Biochemist: The target is a bacterial DUF86 domain-containing protein: MQLNERDKSYIYDMLTYSNEIIDIIKDENHASFLSNRVKRLAVERLIEIIGEAANHISEEVINKNDDIPWSKIIGLRNKIVHDYGEILTDRIWLIASKSIPELINLLNSKKFI

The starting binder is a nanobody, numbered sequentially along its chain: QVQLVESGGGLVQAGDSLRLSCAASGRTVDEFVMAWFRQAPGKEREFVAAIGFLLETQYYADSVRGRFTISKDNAKNTVNLRMNSLKSEDTAIYYCAALDSSDIDLAKNPRYYNYWGQGTQVTVSS

The predicted pose of the binder on its target:
């Protein structure tokens, strides 16, 4: 569990921005979120930043923690825009409401920070 | 509303492999934690494996870790369980289940699952 300072910083960013997503959506449901363009754009950008942080995690940490689905975390942003953008808003809500809590629990279980 | 239908069960010899499939209809498997449970005669339904939402984090009971693999196929809207190195104690009815919750700790307790399939029999002869 000993991390260098760069990896610690990226993990911290992943957790920080994940918790921001939770805060943004805490009073929303699927329908109210879809009608709120400002929140949708904010969450979309936060998902992208989380994936970018995960993409910078060192190979050492990735290999020592292969029970964490690193490639799926990095690829979350691709789920938003990958299929010619057709399934963006439902995917953003699904990621924010289901996958982000899963990610927070997974990262916290490792005691990285 | 989602309907779950298991397939792929059968009679096999110890050491064999078998692949179970769970077809979902009505809603997408991405909306759920998807899981396999099993129930042997005279025993309680026990957790086998689960797979998370879009992250697809995989969770296994200790008795099957390293031998079983759970996966999702979003294109077919299915969840699969590949079972290798089967043992006679793996004999059971295998159930597919869906949990609409982000709390993966609940995923091991069958009482929290919202939707269940009818089950498929797996029999492993020694």
């Amino acid at each position: 569990m000993q991390l260098n300072e760069r990896d610690k910083s990226y993990i911290y960013d992943m957790l920080t921005y994940s918790n921001e997503i939770i805060d943004i959506i805490k009073d929303e449901n699927h329908a109210s979120f879809l009608s709120n363009r400002v929140k949708r754009l904010a969450v979309e950008r936060l998902i992208e930043i989380i994936g970018e942080a995960a993409n910078h995690i060192s190979e050492e940490v990735i290999n020592k923690n292969d029970d964490i689905p690193w490639s799926k975390i990095i690829g979350l942003r691709n789920k938003i825009v990958h299929d010619y953008g057709e399934i963006l808003t439902d995917r953003i809500w699904l990621i924010a409401s289901k996958s982000i809590p899963e990610l927070i629990n997974l990262l916290n279980s490792k005691k990285f920070i | 509303q989602v309907q779950l239908v298991e397939s792929g069960g059968g009679l096999v010899q110890a050491g064999d492999s078998l692949r179970l499939s769970c077809a979902a209809s009505g809603r997408t498997v991405d909306e759920f934690v998807m899981a396999w449970f099993r129930q042997a005669p005279g025993k309680e339904r026990e957790f086998v494996a689960a797979i998370g939402f879009l992250l697809e984090t995989q969770y296994y009971a200790d008795s099957v870790r390293g031998r079983f693999t759970i996966s999702k196929d979003n294109a077919k809207n299915t969840v699969n369980l590949r079972m290798n190195s089967l043992k006679s104690e793996d004999t059971a009815i295998y159930y597919c289940a869906a949990l609409d919750s982000s709390d993966i700790d609940l995923a091991k307790n069958p009482r929290y699952y919202n939707y269940w399939g009818q089950g498929t029999q797996v029999t492993v002869s020694s």

How does it sit?

Structural biologist: Every structure and effect here is computed, not measured. The nanobody lies against a mostly helical surface. In CDR2, F53 rests on target K98, L54 on target L94 and I95, and L55 among target K72, I73, L76, S99, E102 and L103. T57 and the F53 backbone hydrogen-bond to target E102. Binder D30, E56 and D100 form salt bridges with target R91, K72 and K98, respectively. Each mutant is built on and compared with the best design so far, the reference.

Biochemist: Does V33→R improve, impair or maintain binding?

Structural biologist: It likely maintains it. Valine has no steady contact, while arginine forms a salt bridge with target E102. However, binder F53 loses its hydrogen bond to that glutamate and L55 its contact, which may cancel the gain. The reference stays.

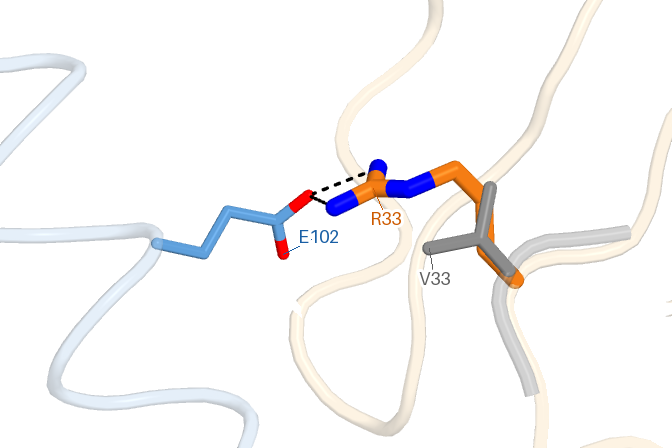
V33→R is shown near target E102, with the old side chain gray, the new one orange and target residues blue. Here and below, any dashes link polar atoms that lie close in one sampled model; the text counts only contacts that most of the models share.

Biochemist: Does G52→P with E56→K damage binding?

Structural biologist: It does; predicted binding suffers badly, and the mutant cannot be placed reliably. Lysine would face target K72 with a like charge, and proline may distort CDR2 near target E102. Either could be responsible.

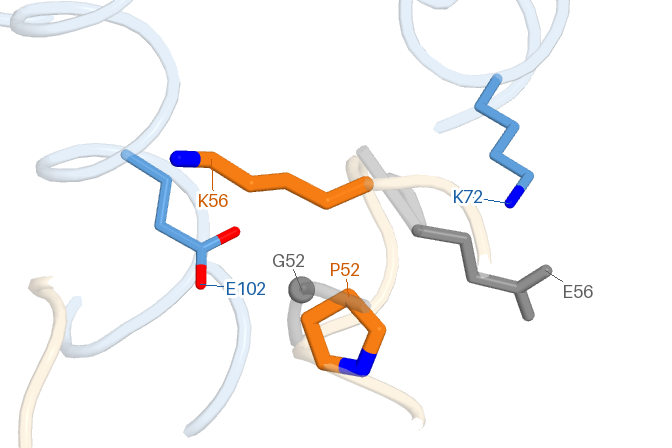
G52→P and E56→K are shown with target K72 and E102.

Biochemist: Is D30→F with S102→L worth synthesizing for tighter binding?

Structural biologist: Probably not; predicted binding looks unchanged, so neither is kept. Binder residue 30 trades its salt bridge for packing against target R91 and L94, while residue 102 shifts from target K98 to P101 and E102.

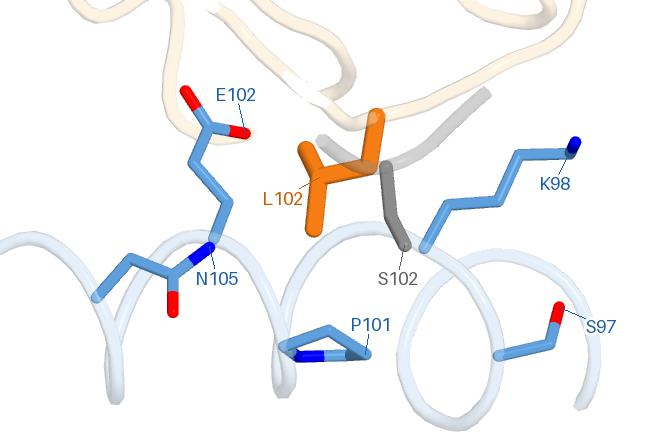
S102→L is shown with target K98, P101 and E102.

Biochemist: Does binding rise after F53→Y, E56→D and Y59→K?

Structural biologist: No, it is predicted to fall steeply, with no dependable pose. The added hydroxyl may fit poorly near target K98, or shorter aspartate may strain the bridge to target K72. Binder Y59 only grazes target E102 in the reference.

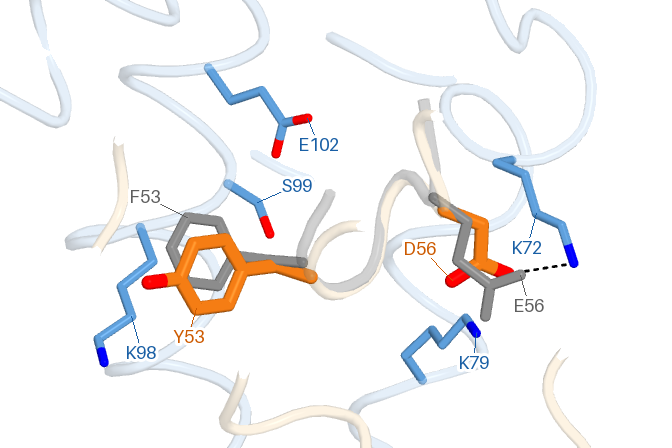
F53→Y and E56→D are shown with target K72, K98 and E102.

Biochemist: What is your estimate for E31→D, K108→R and N109→D?

Structural biologist: They likely impair binding. Binder residue 31 goes from brushing target L94 to brushing K98, and the other two make no steady contact before or after. The contacts don't explain the loss.

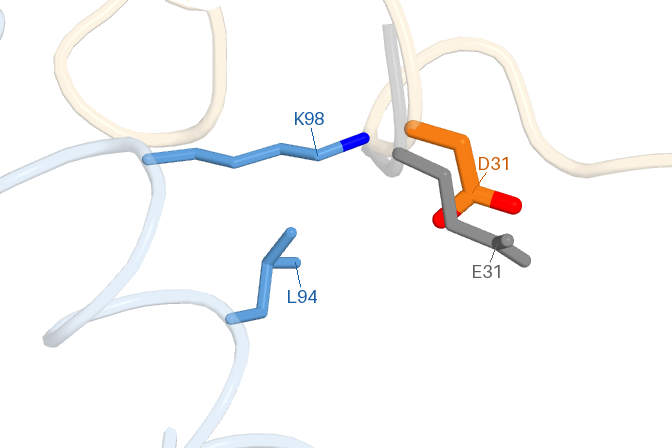
E31→D is shown with target L94 and K98.

Biochemist: Does T57→I damage binding?

Structural biologist: It doesn't; predicted binding improves, and this becomes the reference. Isoleucine gives up the hydrogen bond to target E102 but packs against it, keeps target L106 and reaches P69. That proline and leucine probably favor a nonpolar partner. Binder L54 also gains target R91, while L55 leaves target E102.

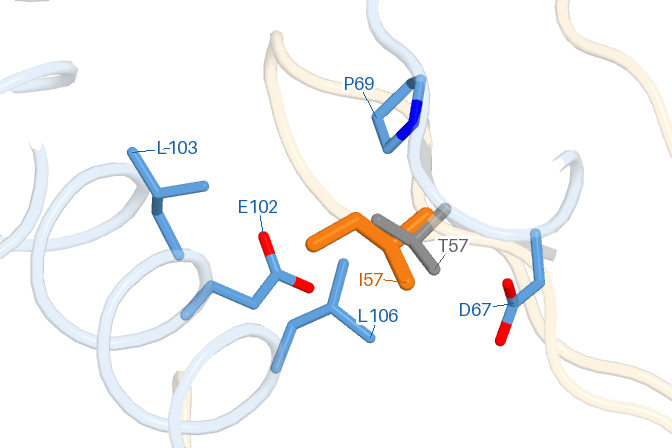
T57→I is shown with target P69, E102 and L106.

Biochemist: Is a mutant with L55→K, D100→E and S102→R worth making?

Structural biologist: No, it is predicted to bind far worse, and its placement is uncertain. Lysine would bring a charge among target I73, L76 and L103, which is plausibly costly, though both CDR3 mutations near target K98 could contribute.

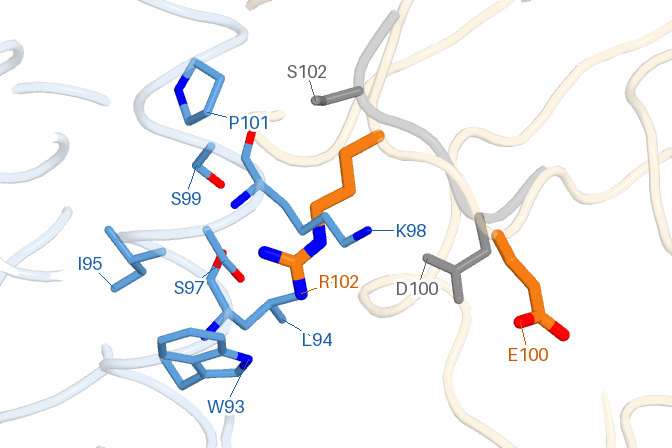
S102→R and D100→E are shown near target K98 and P101, with the mutant laid onto the reference pose.

Biochemist: Does binding rise after L54→Q and I57→E?

Structural biologist: No, computed binding falls sharply. Glutamine keeps target L94 and I95 and adds hydrogen bonds to S99, but the new glutamate sits close to target E102, where repulsion is likely. Binder D30 also loses its salt bridge, although E56 gains one with target K79.

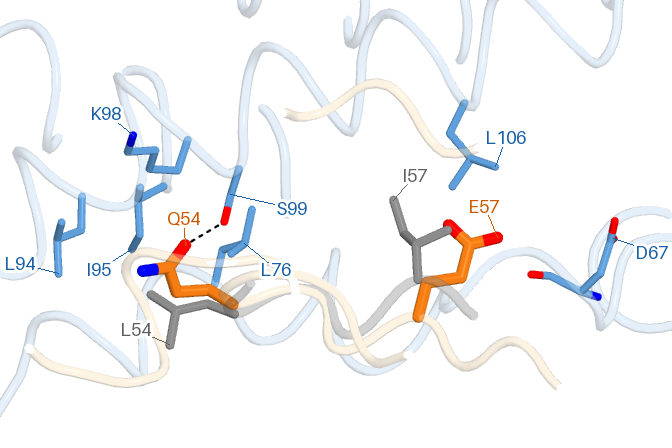
L54→Q and I57→E are shown with target L94, I95, S99 and L106.

Biochemist: Would I57→H improve, impair or maintain binding?

Structural biologist: It likely impairs it greatly. Of isoleucine's target partners, P69, E102 and L106, histidine keeps only L106, and other binder contacts slip too. A flat, polar ring seems to fit this patch poorly.

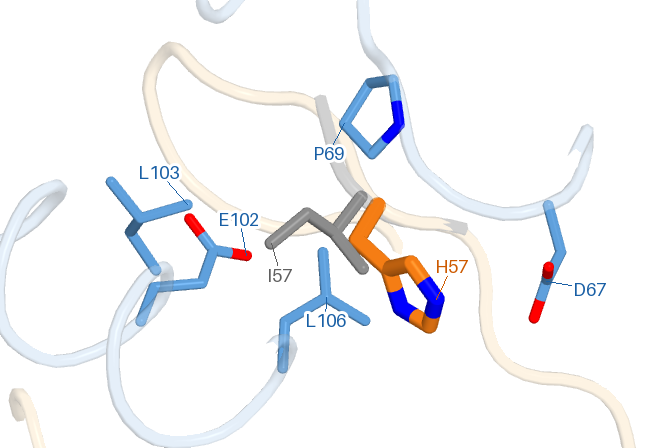
I57→H is shown with target P69, E102 and L106.

Biochemist: Does F53→I damage binding?

Structural biologist: It does; modelled binding suffers severely. Isoleucine keeps target K98 and picks up L94, but leaves target E102, and its backbone hydrogen bond moves to target S99. A branched side chain may be unable to cover the same surface as the ring.

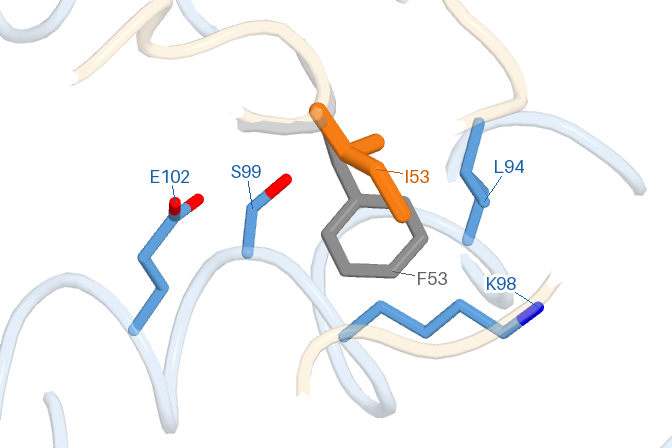
F53→I is shown with target L94, K98, S99 and E102.

Biochemist: Is D100→Y worth synthesizing?

Structural biologist: No, it is expected to bind worse. Aspartate pairs with target K98, whereas tyrosine finds no lasting partner, so the mutant apparently gives up a contact for nothing.

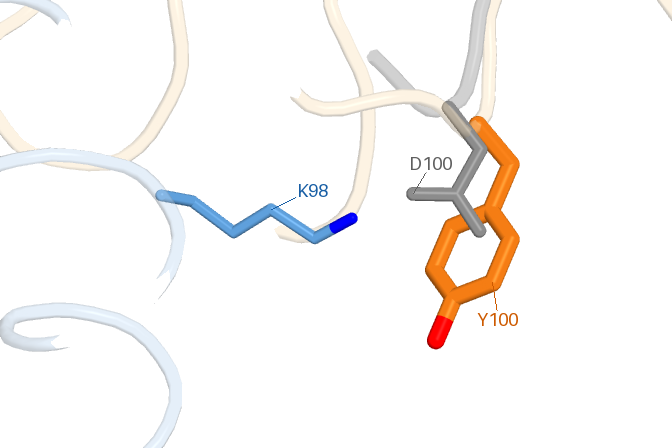
D100→Y is shown with target K98.

Biochemist: Does binding rise with V33→D, F53→H and L54→E?

Structural biologist: No, it drops steeply in the prediction, and no reliable pose emerges. Aspartate could repel target E102, histidine makes the ring on target K98 more polar, and glutamate brings charge to nonpolar target L94 and I95. Their effects can't be separated.

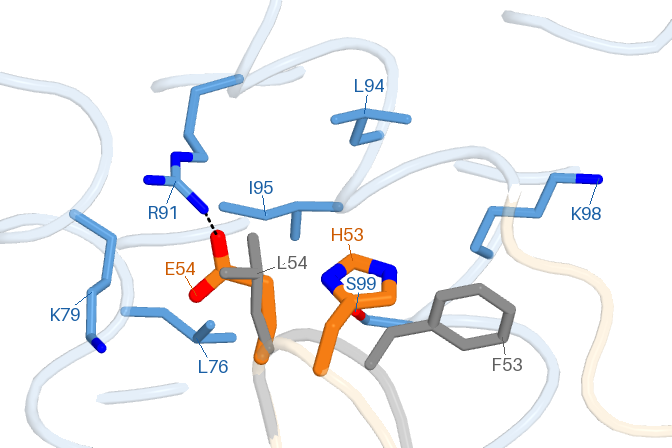
L54→E and F53→H are shown with target L94, I95 and K98.

Biochemist: What do you estimate for V33→R with L54→I?

Structural biologist: They likely improve binding, and both enter the reference. Arginine turns a glancing contact with target E102 into a salt bridge, as binder F53 loses its hydrogen bond there. Isoleucine keeps leucine's partners and adds target K79 and a backbone hydrogen bond to target S99. Arginine alone looks neutral in the starting design, which points to isoleucine or the combination.

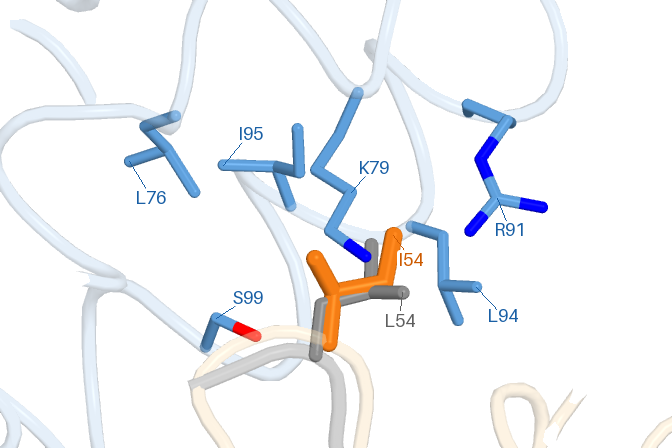
L54→I is shown with target K79, L94, I95 and S99.

Biochemist: Do I54→F, L55→F and S102→G damage binding?

Structural biologist: They do; predicted binding suffers heavily, with no trustworthy placement. Two rings may be too bulky for the space around target L76 and I95, and glycine removes the side chain resting on target K98.

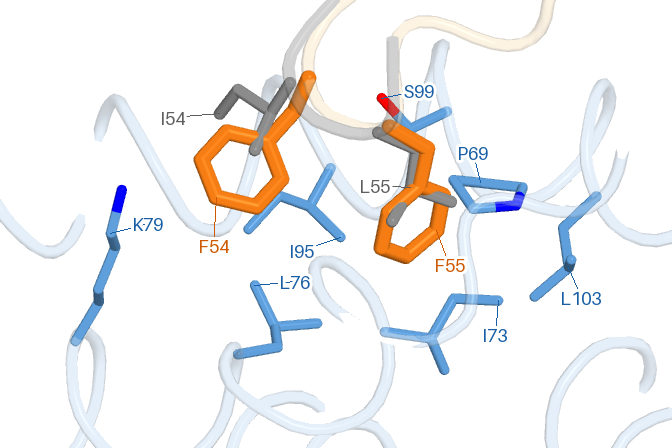
I54→F and L55→F are shown with target I73, L76, I95 and L103.

Biochemist: Would F53→L with E56→D be worth making for tighter binding?

Structural biologist: No, it is predicted to bind far worse. Aspartate preserves the bridge to target K72. Leucine holds target K98 but loses E102, and binder I54 loses its hydrogen bond. I suspect the missing ring, though this pair doesn't isolate it.

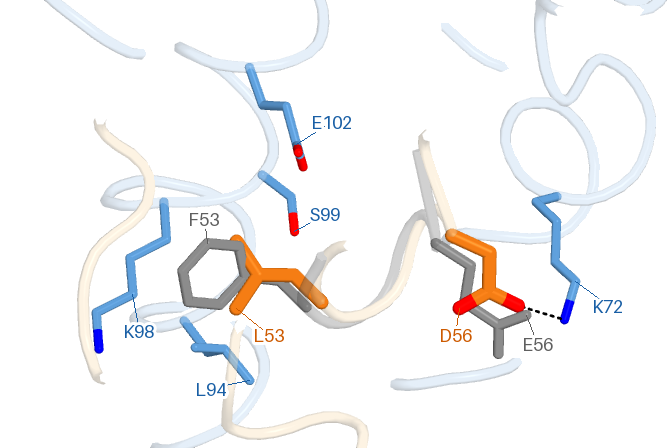
F53→L and E56→D are shown with target K72, K98 and E102.

Biochemist: Does binding rise after F53→W?

Structural biologist: No, it is computed to fall. Tryptophan lies against target K98 and E102 just as phenylalanine does, so the contacts offer no explanation. The larger ring may simply fit less well.

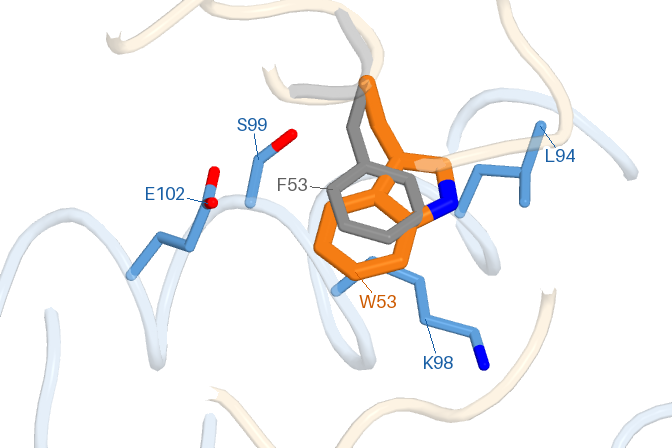
F53→W is shown with target K98 and E102.

Biochemist: Do D30→S, E31→D and R33→T improve, impair or maintain binding?

Structural biologist: They likely impair it. The salt bridge to target R91 becomes a hydrogen bond, and the one to target E102 fades to a light touch. Binder residue 31 still skims target L94, and binder I54 loses its hydrogen bond. New contacts from binder F53 and S102 apparently don't compensate.

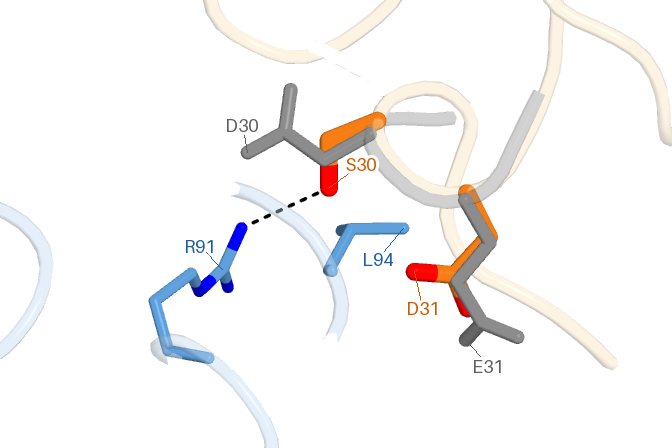
D30→S and E31→D are shown with target R91 and L94.

Biochemist: Do Q58→T, S102→P and K108→Y damage binding?

Structural biologist: They don't; predicted binding improves, and all three join the reference. Proline keeps target K98 and adds P101, although binder D100 loses its salt bridge. Binder residues 58 and 108 have no steady contact before or after. Proline may add packing and stiffen CDR3, but its share is unknown.

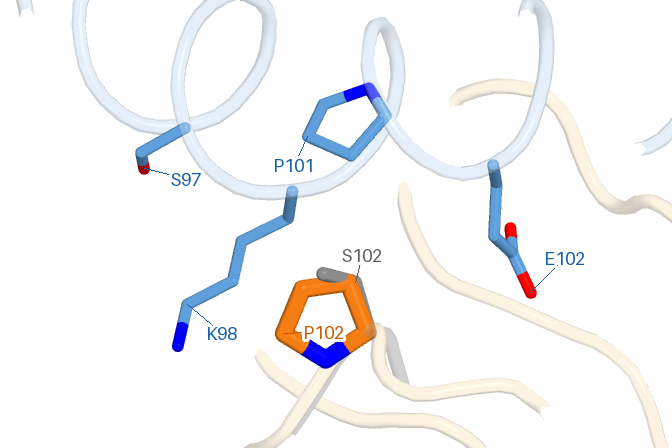
S102→P is shown with target K98 and P101.

Biochemist: Is E31→D with R33→T worth synthesizing?

Structural biologist: No, it is expected to bind far worse. Threonine gives up the bridge to target E102, and binder P102 slips off target P101. Binder D31 and D100 gain bridges to target R91 and K98, so where a charge pair sits may matter more than how many there are.

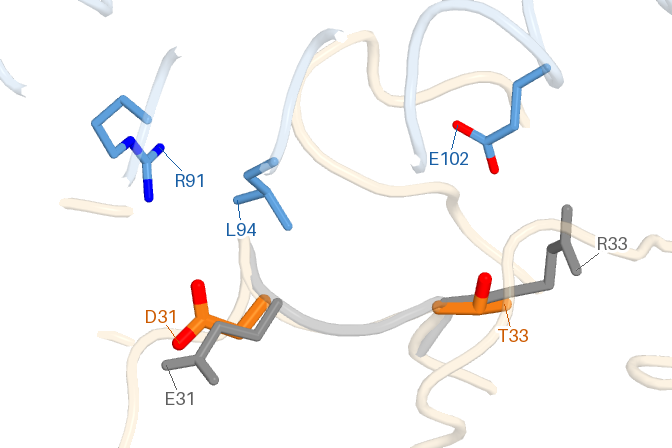
E31→D and R33→T are shown with target R91, L94 and E102.

Biochemist: Which design comes out best overall?

Structural biologist: The one carrying V33→R, L54→I, T57→I, Q58→T, S102→P and K108→Y: QVQLVESGGGLVQAGDSLRLSCAASGRTVDEFRMAWFRQAPGKEREFVAAIGFILEITYYADSVRGRFTISKDNAKNTVNLRMNSLKSEDTAIYYCAALDSPDIDLAYNPRYYNYWGQGTQVTVSS

It is predicted to bind far better than the start, with a confidently modelled interface.

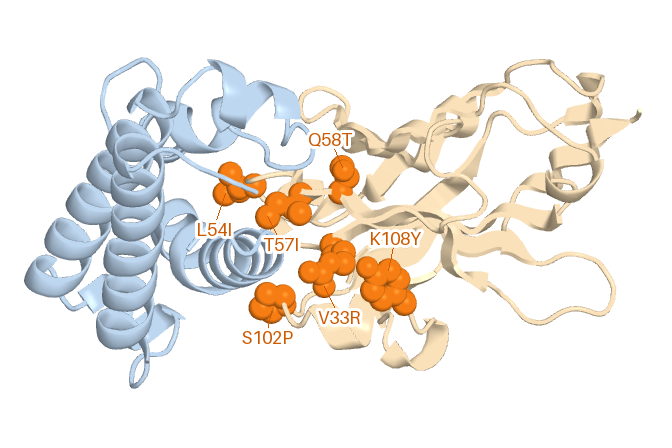
The final complex is shown with the target pale blue, the binder pale orange and the mutated side chains as orange spheres.

Biochemist: So what does this target want from a binder?

Structural biologist: The predictions favor a nonpolar CDR2 with closely fitted shapes. That means phenylalanine at 53 against target K98, isoleucine at 54 on target L94 and I95, leucine at 55 among target I73, L76 and L103, and isoleucine at 57 by target P69 and L106. Around that core, they favor binder R33 and E56 pairing with target E102 and K72, and binder D100 and P102 beside target K98. Support for the choices at 33, 54, 55, 56 and 102 comes from combined mutations, so it is less certain.

They disfavor replacing binder F53, even with a larger ring, and putting histidine at 57 or tyrosine at 100. More tentatively, they argue against charges at 54, 55 or 57, rings at 54 and 55 together, and giving up the arginine that reaches target E102.